Mutational analysis of a minibinder against a DUF6985 protein

The surface covered by the binder combined exposed aromatic and methionine side chains on the target's strands with neighbouring loops, and was bordered by acidic residues. It belonged to a DUF6985 domain-containing protein from Massilia, and the 63-residue minibinder met it with a helix and a strand. Every structure and every effect on binding described here was predicted by computation, not measured.

Target sequence: MNIPGLGDMTLDEGTDWLCSEPIAIRMLDDAICEIVLEGYEDDPHQEDFHTAITAFLSGGPEVLKAAQAHIFQYYRDVNSRQNATDEGFVAIDTPADVWRHIQFGAEPMVERGDPDERDVYISITCNCDWEREHGLQIVLRNGDTVCKIGPFDGHVTNADAFDDDSLKQVIYRSLA

Starting binder sequence: MIRAELVKIDPKSIKIKAERKDDDGKIIERYLDYLLPDIDPERQADYINRQARMALIFIRSLR

The binder's helix lay across target Trp17, Met109 and Phe152, with arginines reaching target Asp12, Glu38, Glu107 and Glu111. Its third strand ran past target Glu133, Phe152, Asp153 and Phe162. Each step mutated the binder and was compared with the reference, the best design up to that point.

Step 1. Pro37Tyr and Leu62Gly altered loop residues that had only grazed the target, the proline at Asp163 and the leucine at Asn127 and Arg132. The variant was a poorer predicted binder and was discarded. It could not be placed reliably on the target. Both mutations could have loosened the backbone, but their effects were not separable.

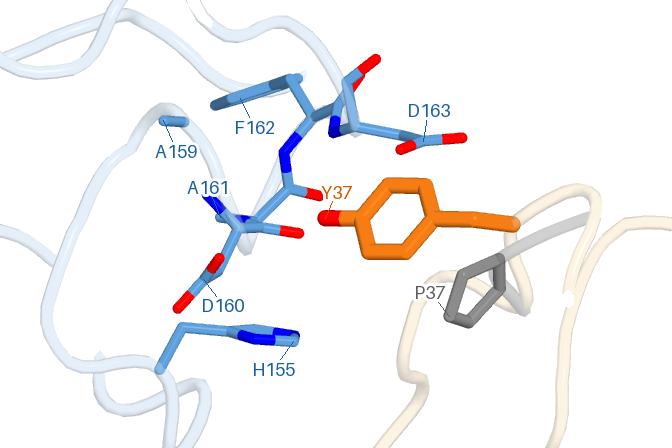
Pro37Tyr laid onto the earlier pose near target Phe162 and Asp163, with the old side chain gray, the new one orange and target residues blue. These views use one predicted model apiece and draw its polar contacts as dashes; the description keeps to bonds found in a majority of the models.

Step 2. Arg60Ala truncated a helix residue that had formed salt bridges with target Asp12 and Glu107. This was predicted to weaken binding, and the reference stood. No dependable pose emerged, probably because a methyl group offered neither the reach nor the charge to engage these carboxylates.

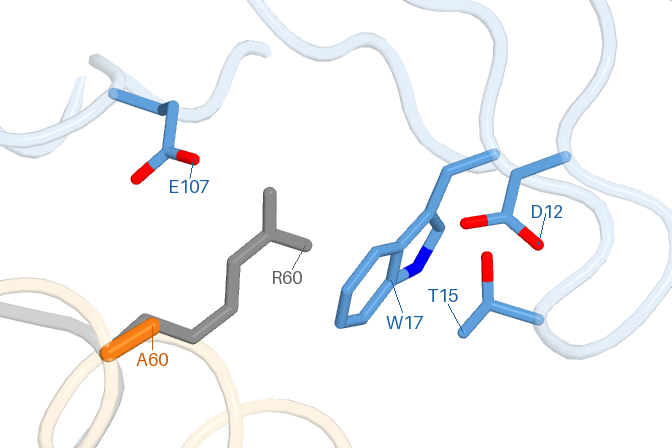
Arg60Ala with target Asp12, Trp17 and Glu107.

Step 3. Arg50Val was combined with Arg53Gln. Arg50 had paired with target Glu111 and hydrogen-bonded to the Gly154 backbone, while Arg53 had lain against target Glu38 in a salt bridge. The variant was inferior by the score and was dropped. Its placement was uncertain. Removing positive charge opposite an acidic surface was a plausible cause, although neither mutation was tested alone.

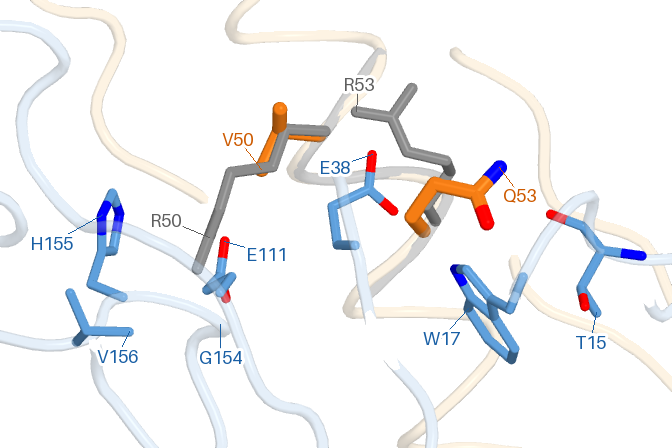
Arg50Val and Arg53Gln laid onto the earlier pose near target Glu38, Glu111 and Gly154.

Step 4. Tyr47His and Arg60His replaced the tyrosine that packed against and hydrogen-bonded to target His155, and the arginine that bridged target Asp12 and Glu107. Together they were predicted to impair binding and were not kept. No trustworthy pose was obtained. Histidine is shorter than arginine and mostly uncharged, so the change at position 60 may have sufficed, as in step 2.

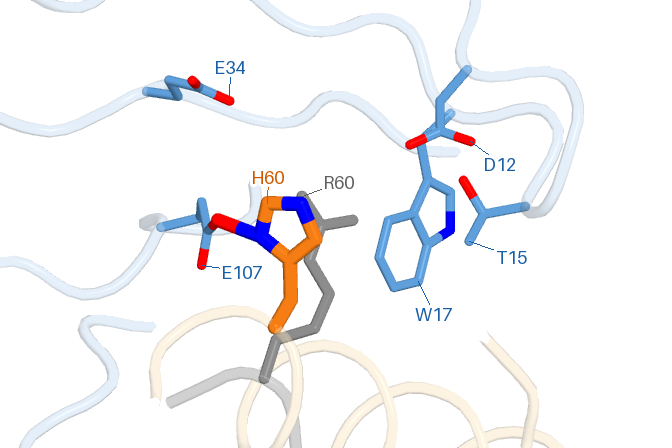
Arg60His with target Asp12, Glu34 and Glu107.

Step 5. Tyr31Glu and Leu62Phe changed residues at the margin, the tyrosine lightly touching target His134 and the leucine target Asn127 and Arg132. Predicted binding was essentially unchanged, so the reference remained. Glu31 still only brushed His134, Phe62 added a faint contact with target Glu133, and binder Gln51 lost its hydrogen bond to target His155. Neither new side chain appeared to find a substantial partner.

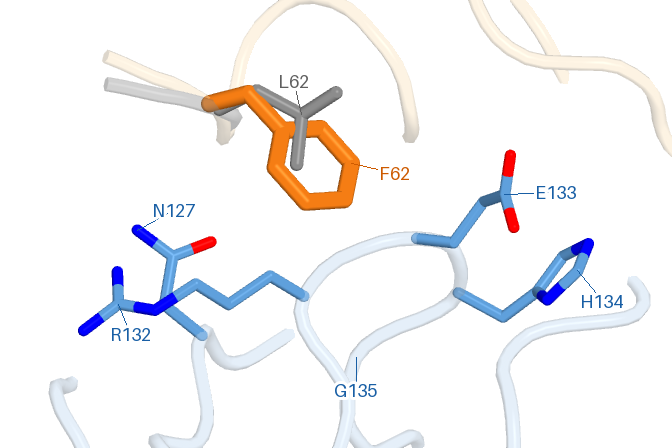
Leu62Phe with target Asn127, Arg132 and Glu133.

Step 6. Leu32Ile, at a strand position resting on target Phe152, was paired with Arg60His, at the partner of target Asp12 and Glu107. The variant was predicted to bind more weakly and was set aside. Its pose was unreliable. Every variant lacking Arg60 had so far fared poorly, so the isoleucine could not be judged.

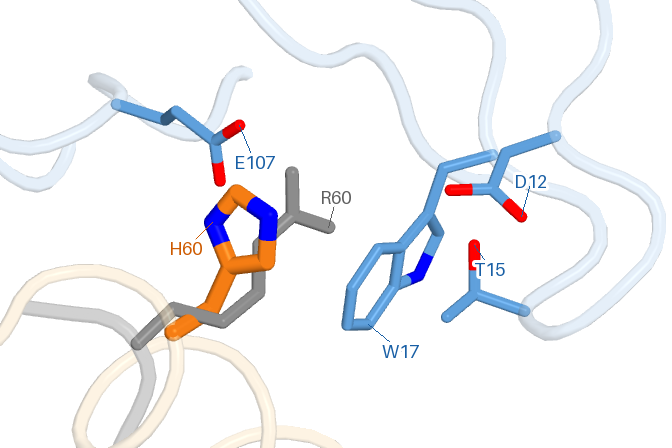
Arg60His with target Asp12, Trp17 and Glu107.

Step 7. Tyr47Leu removed the ring and hydroxyl that engaged target His155, and Ala55Glu replaced a small helix residue just touching target Phe152. The pair was inferior by the score and was rejected. No convincing arrangement of the complex was found. A carboxylate may have been unwelcome beside Phe152 on an acidic target, but the change at position 47 could also have contributed.

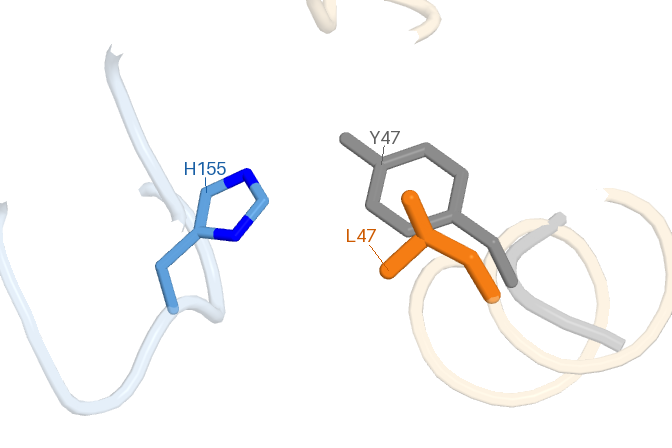
Tyr47Leu laid onto the earlier pose beside target His155.

Step 8. Ile57His changed a helix residue that packed against target Trp17 and Met109. It was predicted to strengthen binding greatly, and the variant became the reference. His57 kept that packing, extended it to target Glu107 and hydrogen-bonded to the Glu107 backbone. The imidazole apparently suited a site where hydrophobic surface adjoined a polar backbone group.

Elsewhere, binder Arg30 gained a hydrogen bond to the target Arg132 backbone, the binder Tyr31 backbone gained one to target Glu133, and binder Leu32 settled against target His134. Binder Gln51 lost its bond to target His155, and binder Arg53 its packing on target Glu38.

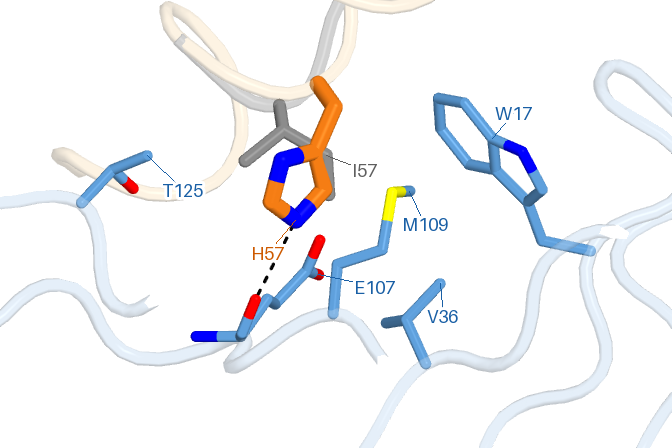
Ile57His with target Trp17, Glu107 and Met109.

Step 9. Tyr31Arg was combined with Leu62Lys. In the new reference, the Tyr31 backbone bonded to target Glu133 and His134, and Leu62 packed against target Thr125, Cys126 and Asn127. The variant was a much poorer predicted binder and was abandoned. Arg31 retained only the bond to His134, and Lys62 scarcely reached Asn127. Binder Leu32 and Asp33 lost contacts with target His134, and binder Gln51 its bond to the target Asp153 backbone. Lost packing at position 62 or a disturbed strand could each have been responsible.

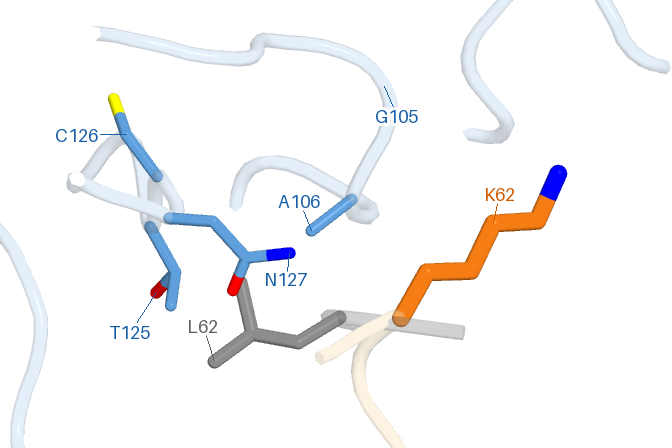
Leu62Lys with target Thr125, Cys126 and Asn127.

Step 10. Leu35Glu put a charge in place of the strand residue lying on target Phe162. It left predicted binding about the same and was not adopted. Glu35 made no persistent contact, and binder Leu32, Asp33 and His57 each lost an interaction, while binder Ser61 gained contacts with target Ala106 and Thr125. The Phe162 contact thus seemed dispensable, or its loss was offset.

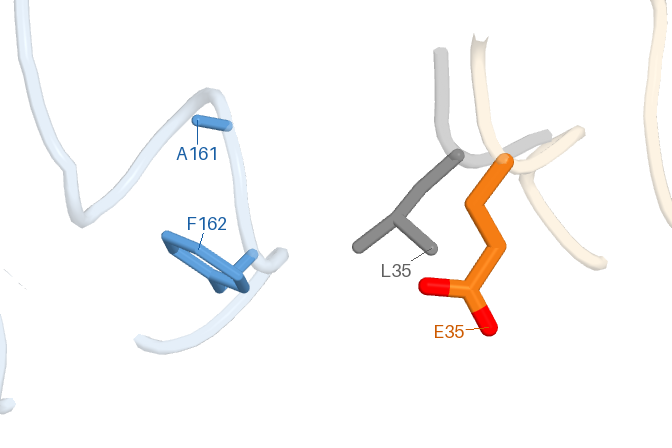
Leu35Glu with target Ala161 and Phe162.

Step 11. Leu35Ser and Met54Ser shortened the residues that packed on target Phe162 and on target Met109 and Gly154, respectively. They were predicted to impair binding severely, and the reference was retained. Ser35 bonded to the target Ala161 backbone, while Ser54 kept Gly154 but no longer reached Met109. Several strand contacts with target Arg132 to His134 were lost, despite a few gains elsewhere. Since step 10 had tolerated the loss of Leu35, a gap left by the methionine was the likelier, though unproven, cause.

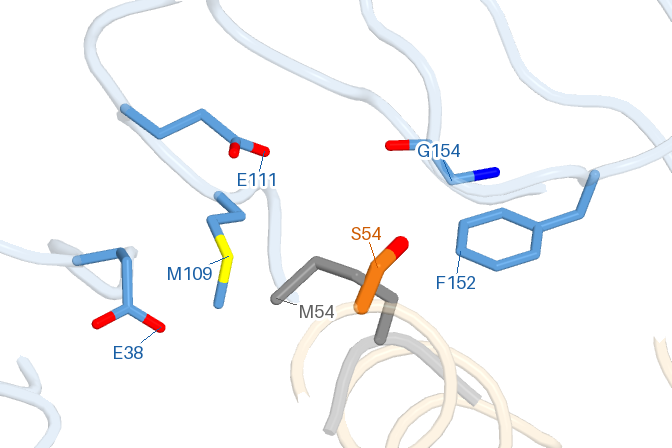
Met54Ser with target Met109, Phe152 and Gly154.

Step 12. Tyr31Asn and Tyr34Leu replaced strand tyrosines, the first bonded through its backbone to target Glu133 and His134, the second packed on target Asp153. The variant was superior by the score and became the reference, with His57 retained. Asn31 kept the backbone bond to Glu133, and Leu34 packed on target Phe152 as well as Asp153. Binder Met54 also reached Phe152, binder Arg30 bonded to target Asn127, and binder Asp33 now bonded to target His134 through its backbone. Closer packing around Phe152 may have helped, but neither mutation could be credited alone.

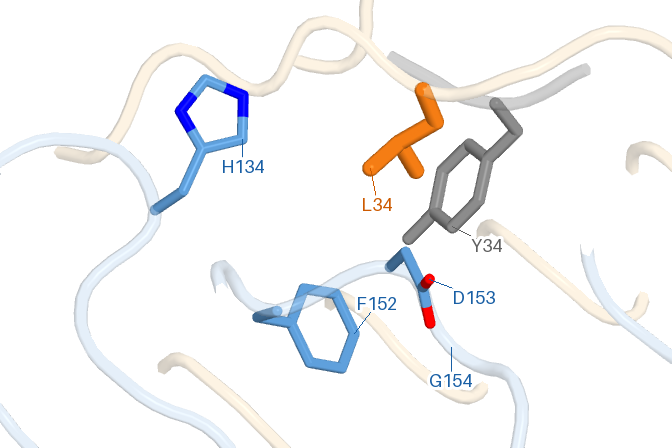
Tyr34Leu with target His134, Phe152 and Asp153.

Step 13. Phe58Tyr added a hydroxyl to the helix ring nestled among target Thr125, His134 and Phe152. The variant was comparable by the score and was not carried forward. Tyr58 preserved the packing and hydrogen-bonded to the backbone of target Glu133, His134 and Gly135, while binder Arg63 gained salt bridges to target Glu34 and Glu107. The cost of removing water from these polar groups may have cancelled the benefit.

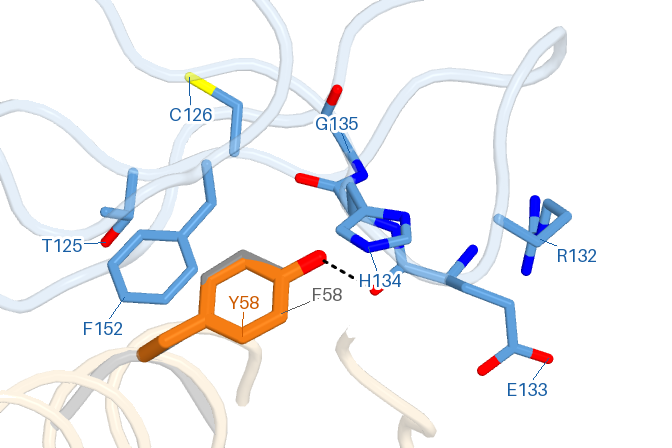
Phe58Tyr with target Glu133, His134, Gly135 and Phe152.

Step 14. Asp33Thr changed a residue bonded through its backbone to target His134, and Tyr47Arg replaced the partner of target His155. Predicted binding hardly moved, and the reference stayed. Thr33 kept the backbone bond, whereas Arg47 exchanged His155 for a salt bridge with target Asp160. Binder Leu35 gained contacts with target Asp153 and His155, and binder Met54 lost target Phe152. One set of interactions appeared to substitute for another.

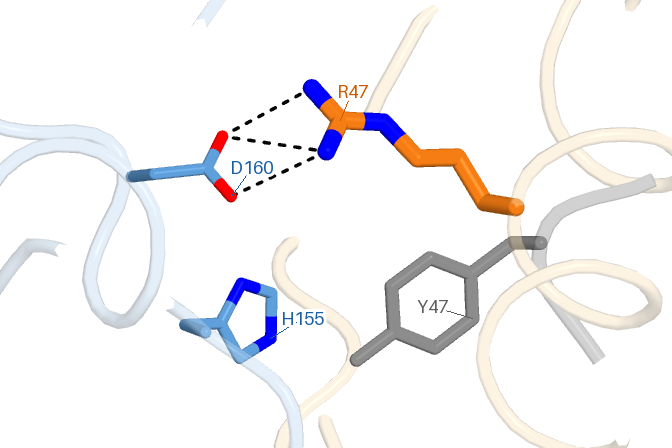
Tyr47Arg with target His155 and Asp160.

Step 15. Phe58Trp enlarged the ring lying against target Thr125, His134 and Phe152. It came with Arg63His, at the terminal residue that bonded to the backbone of target Ile32 and Phe104 and packed on Ala106. The variant was predicted to bind far more weakly and was discarded. Trp58 kept the same neighbours, but His63 only skimmed target Gly105 and Asn127. The contacts pointed to the loss of the arginine, although crowding by the indole could not be excluded.

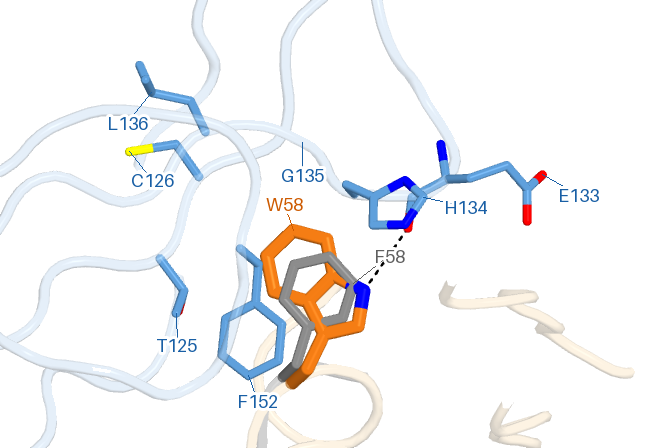
Phe58Trp with target Thr125, His134 and Phe152.

Step 16. Arg60Asn replaced the arginine that bridged target Asp12 and Glu107 and now also packed on target Trp17 and Glu107. The result was a poorer predicted binder, which was not kept. Asn60 managed only a hydrogen bond to Glu107. As with alanine and histidine, the position seemed to need both length and positive charge.

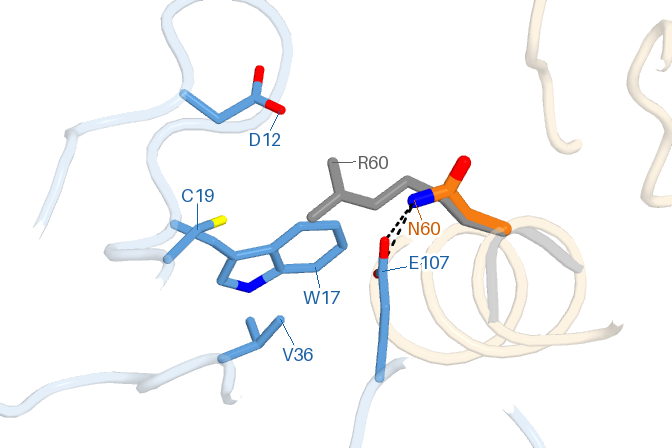
Arg60Asn with target Asp12, Trp17 and Glu107.

Step 17. Glu29Trp altered a strand residue in marginal contact with target Glu133. No appreciable effect on binding was predicted, and the reference was unchanged. Trp29 made no lasting contact with the target, so its large ring presumably had nothing to pack against.

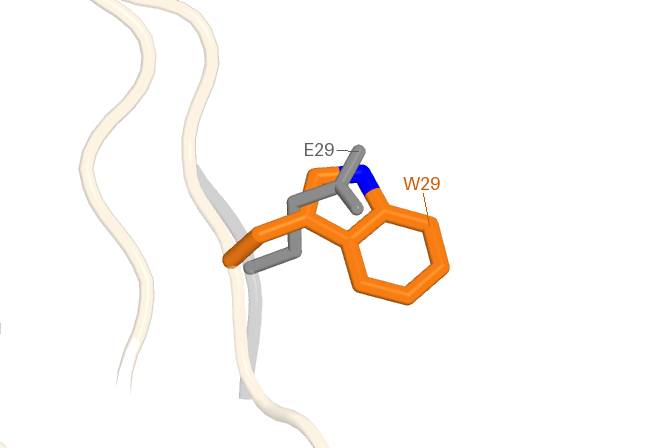
Glu29Trp, with no target residue near enough to be drawn.

Step 18. Asn31His changed the residue whose backbone bonded to target Glu133. The variant was about equal by the score and was not adopted. His31 kept that bond and packed on Glu133, while binder Ser61 gained hydrogen bonds to the backbone of target Ala106 and Glu107. These additions brought no evident gain, consistent with a position that engaged the target mainly through its backbone.

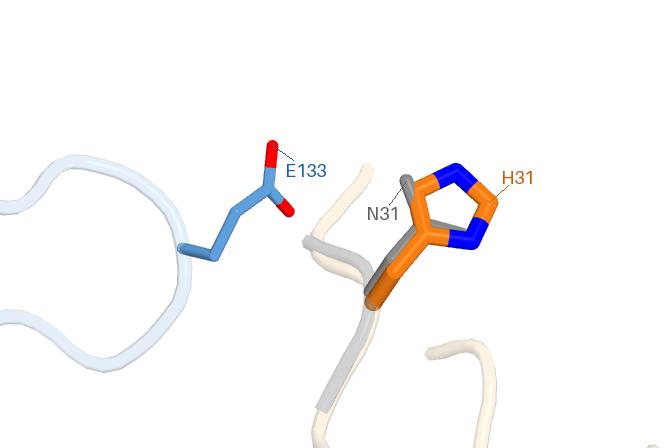
Asn31His beside target Glu133.

The best design overall was that of step 12, carrying Tyr31Asn, Tyr34Leu and Ile57His. It was a far better predicted binder than the starting design, and its interface was modelled with confidence.

Final binder sequence: MIRAELVKIDPKSIKIKAERKDDDGKIIERNLDLLLPDIDPERQADYINRQARMALHFIRSLR

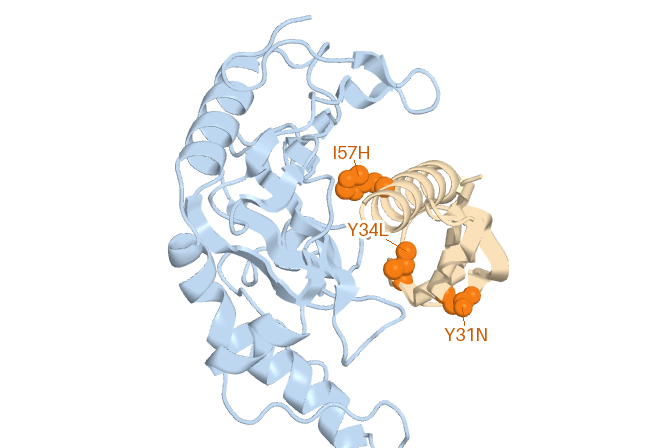
The final complex, with the target pale blue, the binder pale orange and the side chains that differ from the start as orange spheres.

On this target, the predictions favored a hydrophobic centre edged by long, positively charged side chains. The clearest preferences were for histidine at binder position 57, which packed on target Trp17 and Met109 while bonding to the Glu107 backbone, and for arginine at 60, opposite target Asp12 and Glu107. Binder Leu32, Leu34, Met54 and Phe58 surrounded target Phe152, and tyrosine served about equally at 58. Paired mutations suggested, less directly, keeping arginines at 50, 53 and 63 and a hydrophobic residue at 62.

Binder positions 31 and 33 held the target's Glu133–His134 loop through backbone bonds and accepted some variation, as did 29 and 35, while 47 accommodated tyrosine or arginine. The changes to avoid were short or neutral residues at 60 and, more tentatively, serine at 54 and loss of the other interface arginines. Extra bulk or extra hydrogen bonds did not by themselves improve predicted binding.